Sequence edits in a nanobody designed against cytochrome c oxidase assembly protein subunit 17

The target was cytochrome c oxidase assembly protein subunit 17 from leotiomyceta.

Target sequence: MSSASIQLPSTSSAAIAAPPKSESKPKPCCVCKEEKAIRDECMLFSKSNDAQKDCATTIDKYKSCMASFGFNLP

Starting nanobody (VHH) binder, numbered sequentially along the chain: AVQLQASGGGFVQPGGSLRLSCAASGFTDNIHIDGWFRQAPGKEREFVSYISVSDGATYYEDSVKGRFTISRDNSKNTVYLQMNSLRAEDTATYYCAAVAQDEDTHGVNPYWGQGTQVTVSS

Co-folded model of the target and the binder:
């Protein structure tokens, strides 16, 4: 089916692969999970009287990651 | 506001079992209930079990390994703690915990709820 042997500027391959997963767009639960985990650990295990200030870097990193997926946190 | 409701506590004899549940309400889709902590009279709050949002890995405090199992039902945003082979030293108030963005205050806060009492005594 391929007319171009090794050069494919458009995909002309008719390989039918059954993908094992359905397509879905990312949800807030499912992106930036490592950044969320780091924030959660810092906030939950902090002994500081102001955990938000103590964990500010982790909060900002999660916020920035979410923004890159279009999820703008306050 | 985020509210965490822990339930399933009670009185049980040594060797018995209880299953704790934690559900969240008033939250956005990005809340994750991270795990369980407990506080016994005269002691500081201590870690019990944790389930990582990053990969679903589970972690346990050494004294509960092999007896307690944490699990999560993402469809209900509910986390469970199955407690088997209970001992008197497991007596405590058990708190589930989450971290969430609060739109009203615009801050990130830990949330502990009121906890549920577990009493193990013969």
């Amino acid at each position: 089916m391929s007319s171009a042997s090794i050069q494919l500027p458009s995909t002309s391959s008719a390989a039918i692969a059954a993908p094992p997963k359905s397509e879905s767009k990312p949800k807030p639960c499912c992106v930036c999970k490592e950044e969320k985990a780091i924030r959660d650990e810092c906030m939950l295990f902090s002994k500081s009287n102001d955990a938000q200030k103590d964990c500010a870097t982790t909060i900002d990193k999660y916020k920035s990651c979410m923004a890159s997926f279009g999820f703008n946190l306050p | 506001a985020v509210q965490l409701q822990a339930s399933g506590g009670g009185f049980v004899q040594p060797g018995g079992s209880l299953r704790l549940s934690c559900a969240a309400s008033g939250f956005t889709d990005n809340i994750h209930i991270d795990g369980w902590f407990r506080q016994a009279p005269g002691k500081e709050r201590e870690f019990v079990s944790y389930i990582s949002v990053s990969d679903g890995a589970t972690y346990y405090e050494d004294s509960v390994k092999g007896r307690f199992t944490i699990s999560r039902d993402n469809s209900k945003n509910t986390v469970y703690l199955q407690m088997n082979s209970l001992r008197a030293e497991d007596t405590a108030t058990y708190y589930c915990a989450a971290v969430a963005q609060d739109e009203d205050t615009h801050g990130v806060n830990p949330y502990w709820g009121q906890g549920t009492q577990v009493t193990v005594s013969s």

All structures and binding effects described here were predicted by computation, and none was measured.

(1) The first design carried His32Arg in CDR1 of the binder, where the histidine only grazed target Asp40. The predicted effect was negative, and the starting design remained the incumbent. The variant could not be placed reliably on the target, so its contacts offered no explanation. A nearby acidic residue was evidently not enough to make arginine useful in this background.

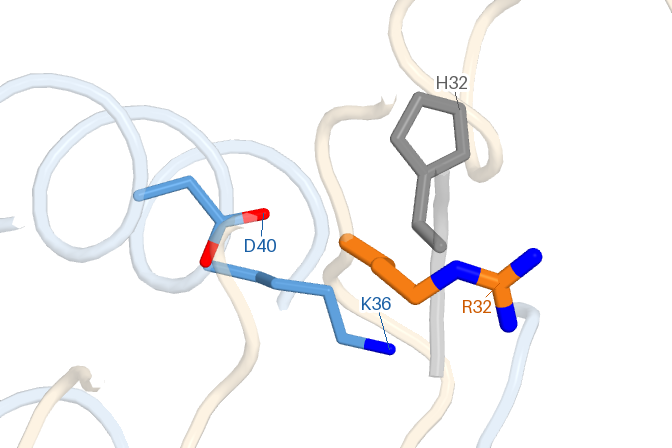
His32Arg laid onto the earlier pose near target Lys36 and Asp40, with the old side chain in gray, the new one in orange and target residues in blue. Here and below, any dashes link polar atoms that lie close in one sampled model; the discussion ignores those that don't recur across predictions.

(2) Two CDR1 edits, Asp29Lys and His32Lys, were combined. Binder Asp29 had made marginal contact with target Pro28 and Cys29, and binder His32 with target Asp40. The pair gave a large predicted loss and was dropped. No dependable binding geometry emerged. Added positive charge near target Lys36 may have been unwelcome, but the loss could not be assigned to either lysine.

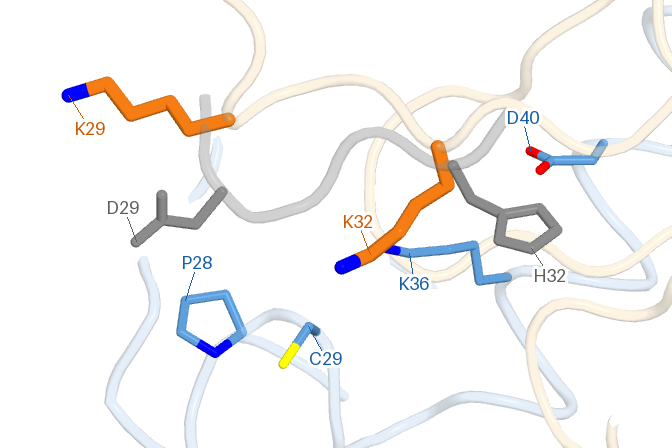
Asp29Lys and His32Lys laid onto the earlier pose, with target Pro28, Cys29, Lys36 and Asp40.

(3) Val99Arg and Pro110Tyr were introduced in CDR3. Binder Val99 had rested against Asp40, Met43 and Leu44 on a target helix and formed a backbone hydrogen bond with target Arg39, while binder Pro110 lightly touched the same methionine and leucine. This design was predicted to destabilize the complex severely. Its pose was uncertain. Both replacements were much larger than the original residues, so crowding against the helix was a plausible cause.

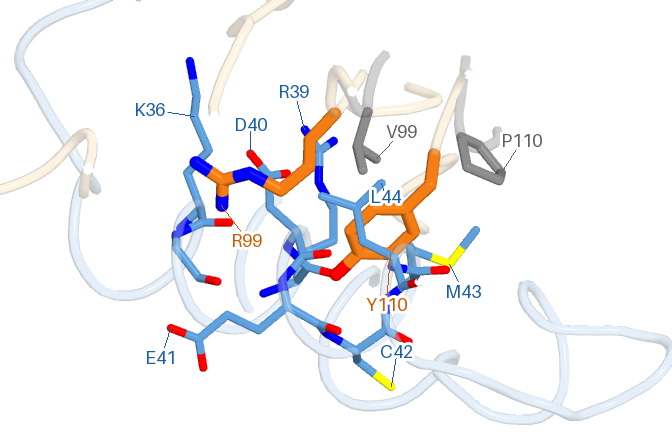
Val99Arg and Pro110Tyr laid onto the earlier pose, with target residues including Arg39, Asp40, Met43 and Leu44.

(4) Ala97Phe replaced a CDR3 alanine whose methyl group lay against target Leu44. The edit was computed to be unfavorable, and the alanine was kept. The new contacts could not be assigned with confidence. Although phenylalanine generally pairs well with leucine, a site already in contact through a single methyl group may have had no room for a ring.

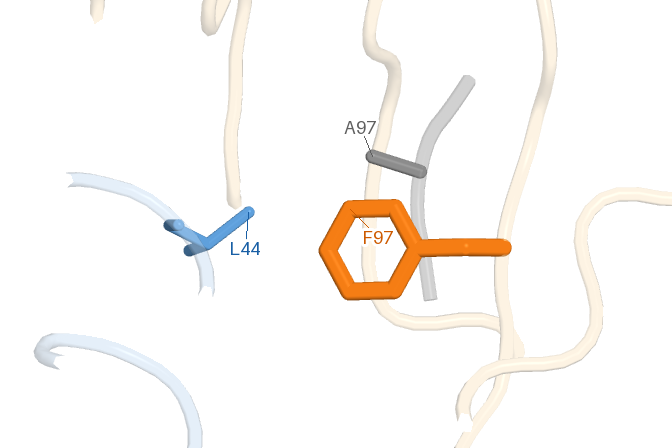
Ala97Phe beside target Leu44.

(5) Asp34Ala in CDR1 was paired with Val99Tyr in CDR3. Binder Asp34 had touched target Asp40 and Leu44, placing two negative charges close together, and binder Val99 had contacted the target helix at Arg39, Asp40, Met43 and Leu44. A predicted loss followed, leaving the starting design in place. No trustworthy pose was obtained. Any relief of charge repulsion may have been outweighed by the bulk of the tyrosine, although neither edit was examined alone.

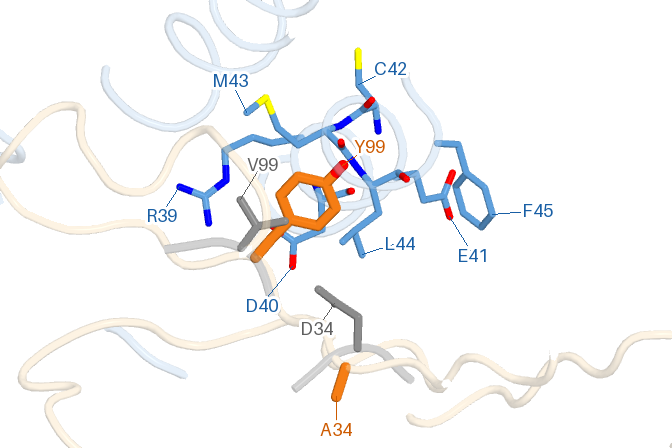
Asp34Ala and Val99Tyr laid onto the earlier pose, with the target segment from Arg39 to Phe45.

(6) Gly107Arg added a long, basic side chain in CDR3, where the glycine had only brushed target Gln52. The edit was predicted to stabilize the complex, and this design became the incumbent. Binder Arg107 formed a salt bridge with target Asp50 and lay against target Gln52, while binder Gln101 lost its packing against target Pro74. The arginine probably helped by reaching a surface that glycine could not, bringing both a complementary charge and additional contact area.

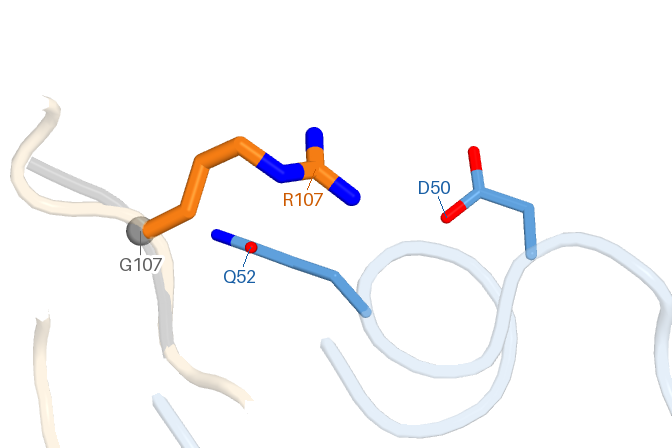
Gly107Arg with target Asp50 and Gln52.

(7) Ser54Gly in CDR2 and Gln101Glu in CDR3 were added to the Arg107 incumbent. Binder Ser54 had been in faint contact with target Lys33, Glu34 and Ala37, and binder Gln101 had hydrogen-bonded to the backbone of target Pro74. The predicted effect was neutral, and neither edit was carried forward. The glycine remained just as peripheral, whereas the glutamate formed a salt bridge with target Arg39 and touched target Leu73 and Pro74. Binder Asp29 also gained a main-chain hydrogen bond with target Cys29, and binder Asn30 met target Pro28. These additions may only have offset the lost hydrogen bond and the cost of drawing charged groups out of water.

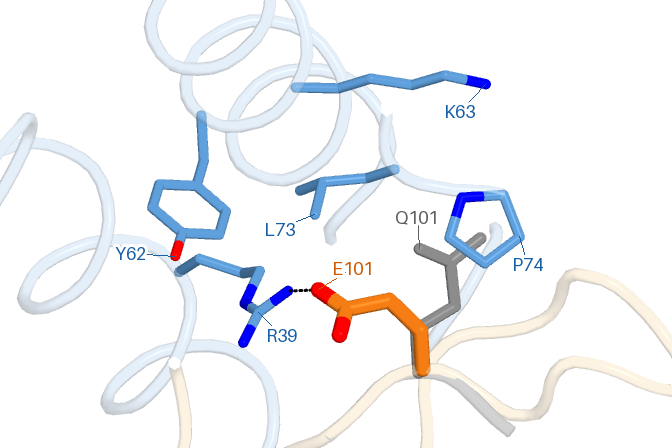
Gln101Glu with target Arg39, Tyr62, Lys63, Leu73 and Pro74.

(8) Val53Tyr enlarged a CDR2 residue that had sat against target Lys36 and Ala37. Relative to the incumbent, the predicted effect was negative. The tyrosine hydrogen-bonded to the backbone of target Cys29 and contacted target Lys33 and Lys36. Elsewhere, binder Asn30 and His32 gained hydrogen bonds to target Tyr62 and Lys36, respectively, and binder Tyr50 reached target Leu44, but binder Val99 lost its backbone hydrogen bond to target Arg39. The contacts did not readily explain the result; accommodating the ring may have strained the overall fit.

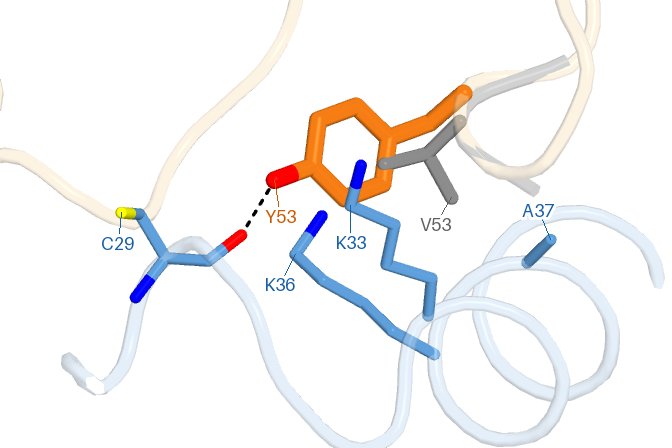
Val53Tyr with target Cys29, Lys33, Lys36 and Ala37.

(9) Val99Thr exchanged a methyl group for a hydroxyl in the CDR3 residue that contacted target Arg39, Asp40, Met43 and Leu44. The exchange was computed to be unfavorable. Threonine still touched target Asp40 and Met43 but lost the contact with Leu44 and the backbone hydrogen bond to Arg39, while binder Gln101 regained its packing against target Pro74. Because threonine and valine are close in size and shape, the result suggested that this site needed a nonpolar surface as well as a compact one.

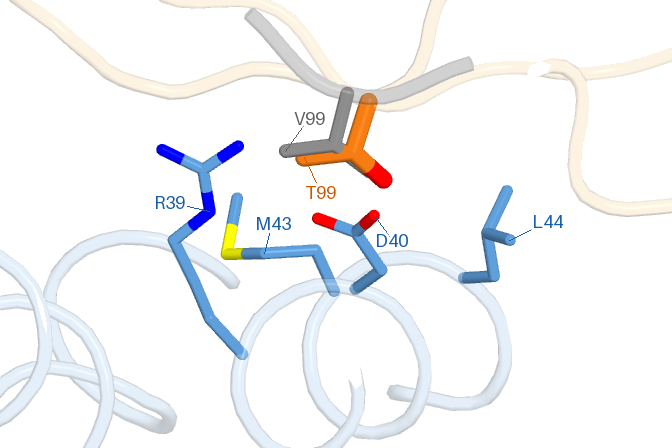
Val99Thr with target Arg39, Asp40, Met43 and Leu44.

(10) Tyr50Ser removed a CDR2 ring that, in the incumbent, lay against target Phe45. The result was a predicted loss. Serine made no persistent contact with the target, and binder Val53 no longer packed against target Lys36. The short side chain was probably unable to span the distance to the helix.

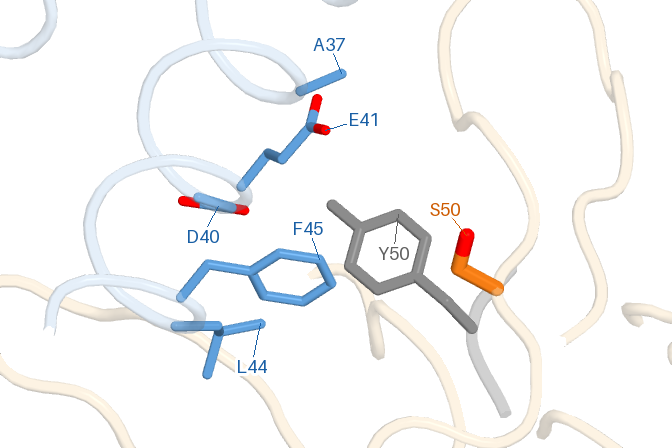
Tyr50Ser with target Ala37, Asp40, Glu41, Leu44 and Phe45.

(11) Ser54Lys placed a positive charge at the CDR2 position that skirted target Lys33, Glu34 and Ala37. Predicted binding was essentially unchanged, and the serine was retained. The lysine lay against target Glu34 and formed a salt bridge with it. An ion pair at the edge of an interface competes with water and restricts a flexible side chain, which could explain why it brought no net benefit.

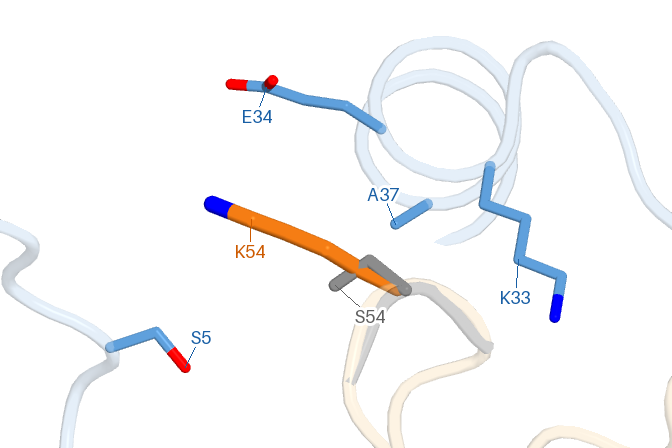
Ser54Lys with the old binder laid onto the new pose, showing target Ser5, Lys33, Glu34 and Ala37.

(12) Tyr50Lys substituted a long, charged side chain for the CDR2 tyrosine in contact with target Phe45. The edit was computed to be about neutral, so the incumbent stood. Binder Lys50 formed a salt bridge with target Glu41, and binder Asn30 and Ser54 gained contacts with target Cys29 and Lys33, respectively. Together with design 10, this suggested that position 50 needed to reach the helix, and that an ion pair could stand in for aromatic packing.

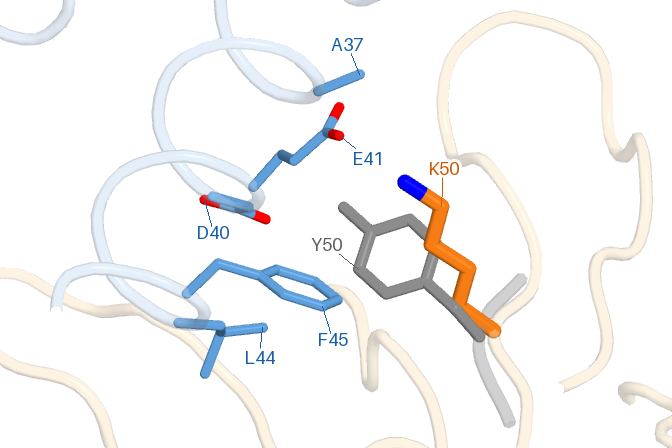
Tyr50Lys with target Ala37, Asp40, Glu41, Leu44 and Phe45.

(13) Arg107Tyr replaced the CDR3 arginine that paired with target Asp50 and rested on target Gln52. The predicted effect was strongly negative. The variant had no well-defined position on the target. Tyrosine could not have kept the salt bridge, and its rigid ring may also have fitted poorly in a site that had accepted both glycine and a flexible arginine.

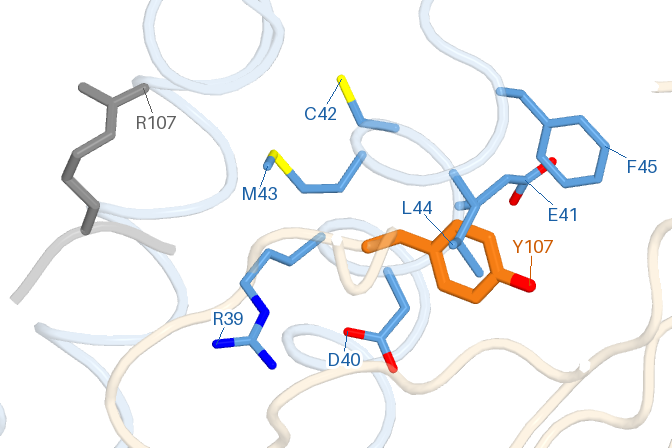
Arg107Tyr laid onto the earlier pose, with the target segment from Arg39 to Phe45.

(14) His106Tyr exchanged one aromatic residue for another in CDR3, where the histidine touched target Pro74. Neither a gain nor a loss was predicted, and the histidine stayed. Tyrosine made the same contact, which suggested that either ring offered an adequate surface for the proline at the target's C terminus.

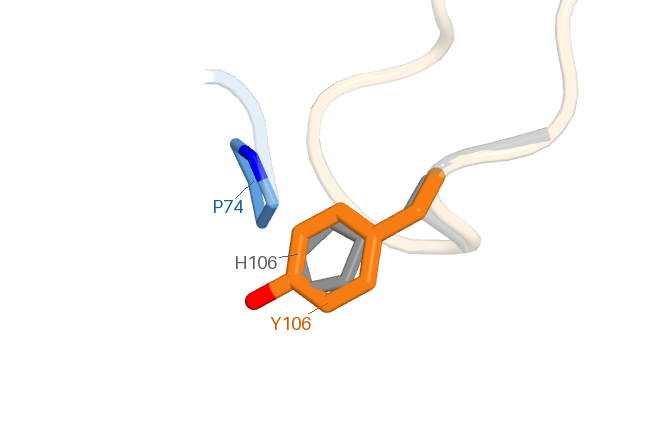
His106Tyr beside target Pro74.

(15) Ile33Leu and Asp34Glu altered adjacent CDR1 positions. Binder Ile33 had made no lasting target contact, whereas binder Asp34 had touched target Leu44 and the like-charged Asp40. The pair produced a predicted gain, and both edits joined Arg107 in a new incumbent. The pose shifted, bringing binder Leu33 against target Asp40 and Leu44 and leaving binder Glu34 without a regular partner. Binder His32 now packed against target Asp40 and hydrogen-bonded to it, and binder Tyr50 hydrogen-bonded to target Glu41. In exchange, binder Val53 left target Lys36 and Ala37, and binder Val99 lost its backbone hydrogen bond to target Arg39, which therefore appeared dispensable. New nonpolar packing and reduced repulsion could both have contributed, but the two edits were not separated.

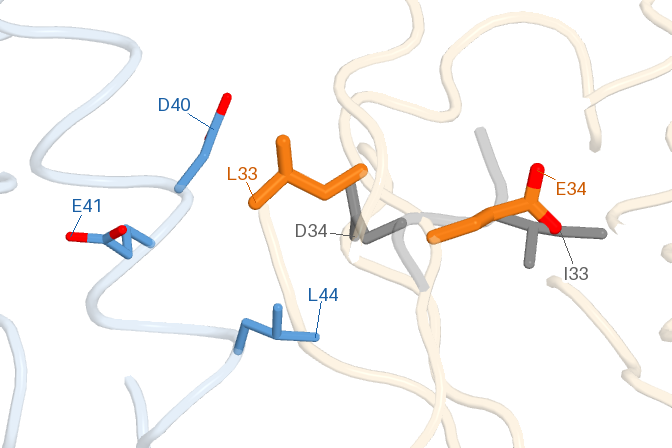
Ile33Leu and Asp34Glu with the old binder laid onto the new pose, showing target Asp40, Glu41 and Leu44.

(16) Leu33His changed the CDR1 leucine that now lay against target Asp40 and Leu44. It was predicted to destabilize the complex greatly and was not kept. Histidine preserved the contact with target Asp40 but not that with Leu44. As with Val99Thr, a more polar residue gave up contact with this leucine, supporting the inference that covering it with nonpolar side chains mattered.

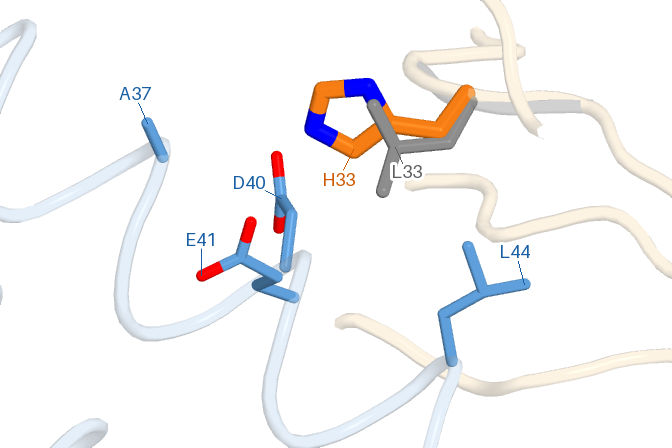
Leu33His with target Ala37, Asp40, Glu41 and Leu44.

(17) His32Arg was applied to the incumbent carrying Leu33, Glu34 and Arg107, in which the histidine touched target Asp40 and hydrogen-bonded to it. The edit was computed to be favorable and was retained. Binder Arg32 formed a salt bridge with target Asp40 and packed against both that residue and Lys36, despite lying near the positive charges of target Lys36 and Arg39. In CDR3, binder Gln101 gained a hydrogen bond to target Arg39, binder His106 gained a backbone hydrogen bond to the same residue, and binder Thr105 met target Pro74. The identical edit had given a predicted loss in design 1. The shifted pose of design 15 had probably positioned residue 32 so that arginine could pair with the aspartate.

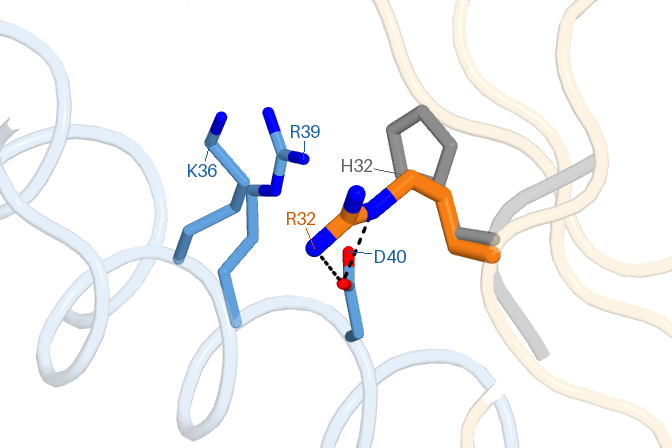
His32Arg with target Lys36, Arg39 and Asp40.

Design 17 was the best overall. It carried His32Arg, Ile33Leu, Asp34Glu and Gly107Arg, showed a large predicted gain over the starting design, and had a confidently modelled interface.

Final binder sequence: AVQLQASGGGFVQPGGSLRLSCAASGFTDNIRLEGWFRQAPGKEREFVSYISVSDGATYYEDSVKGRFTISRDNSKNTVYLQMNSLRAEDTATYYCAAVAQDEDTHRVNPYWGQGTQVTVSS

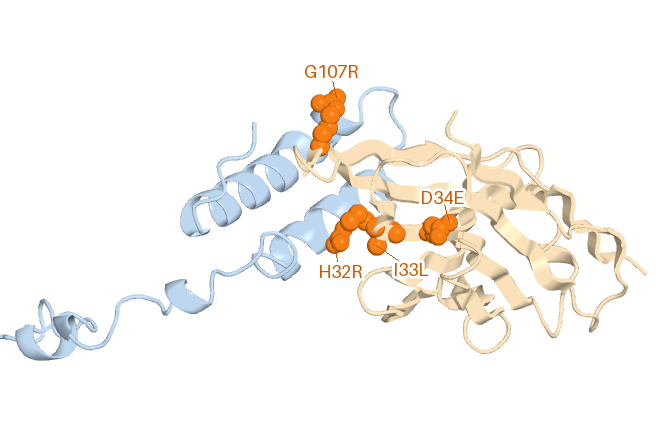
The whole final complex, with the target in pale blue, the binder in pale orange and the side chains that differ from the start as orange spheres.

Overall, the predictions favored a binder that covered the target's helical patch of Met43, Leu44 and Phe45 with closely fitting nonpolar side chains. Binder Leu33 and Val99 were the best-supported choices, and framework Phe37 and Phe47 and CDR3 Pro110 completed the cover. Binder position 50 needed enough length to reach the helix, as tyrosine or lysine provided. Around this core, the predictions favored arginine at binder position 107, beside target Gln52, although its salt bridge with target Asp50 did not persist in the final model. Arginine at binder position 32 suited target Asp40, but was favorable only in the background containing Leu33, Glu34 and Arg107. Binder Gln101, His106, Val108 and Asn109 supplied hydrogen bonds to a polar rim formed by target Arg39, Gln52 and Tyr62.

The predictions disfavored polar replacements at binder positions 33 and 99, aromatic rings at 53, 97 and 107, and a short side chain at 50. Designs that included a bulky residue at 99, or lysines at both 29 and 32, also fared poorly. New salt bridges from binder positions 50, 54 and 101 came with no predicted gain, so an opposite charge within reach did not by itself make a design better against this target.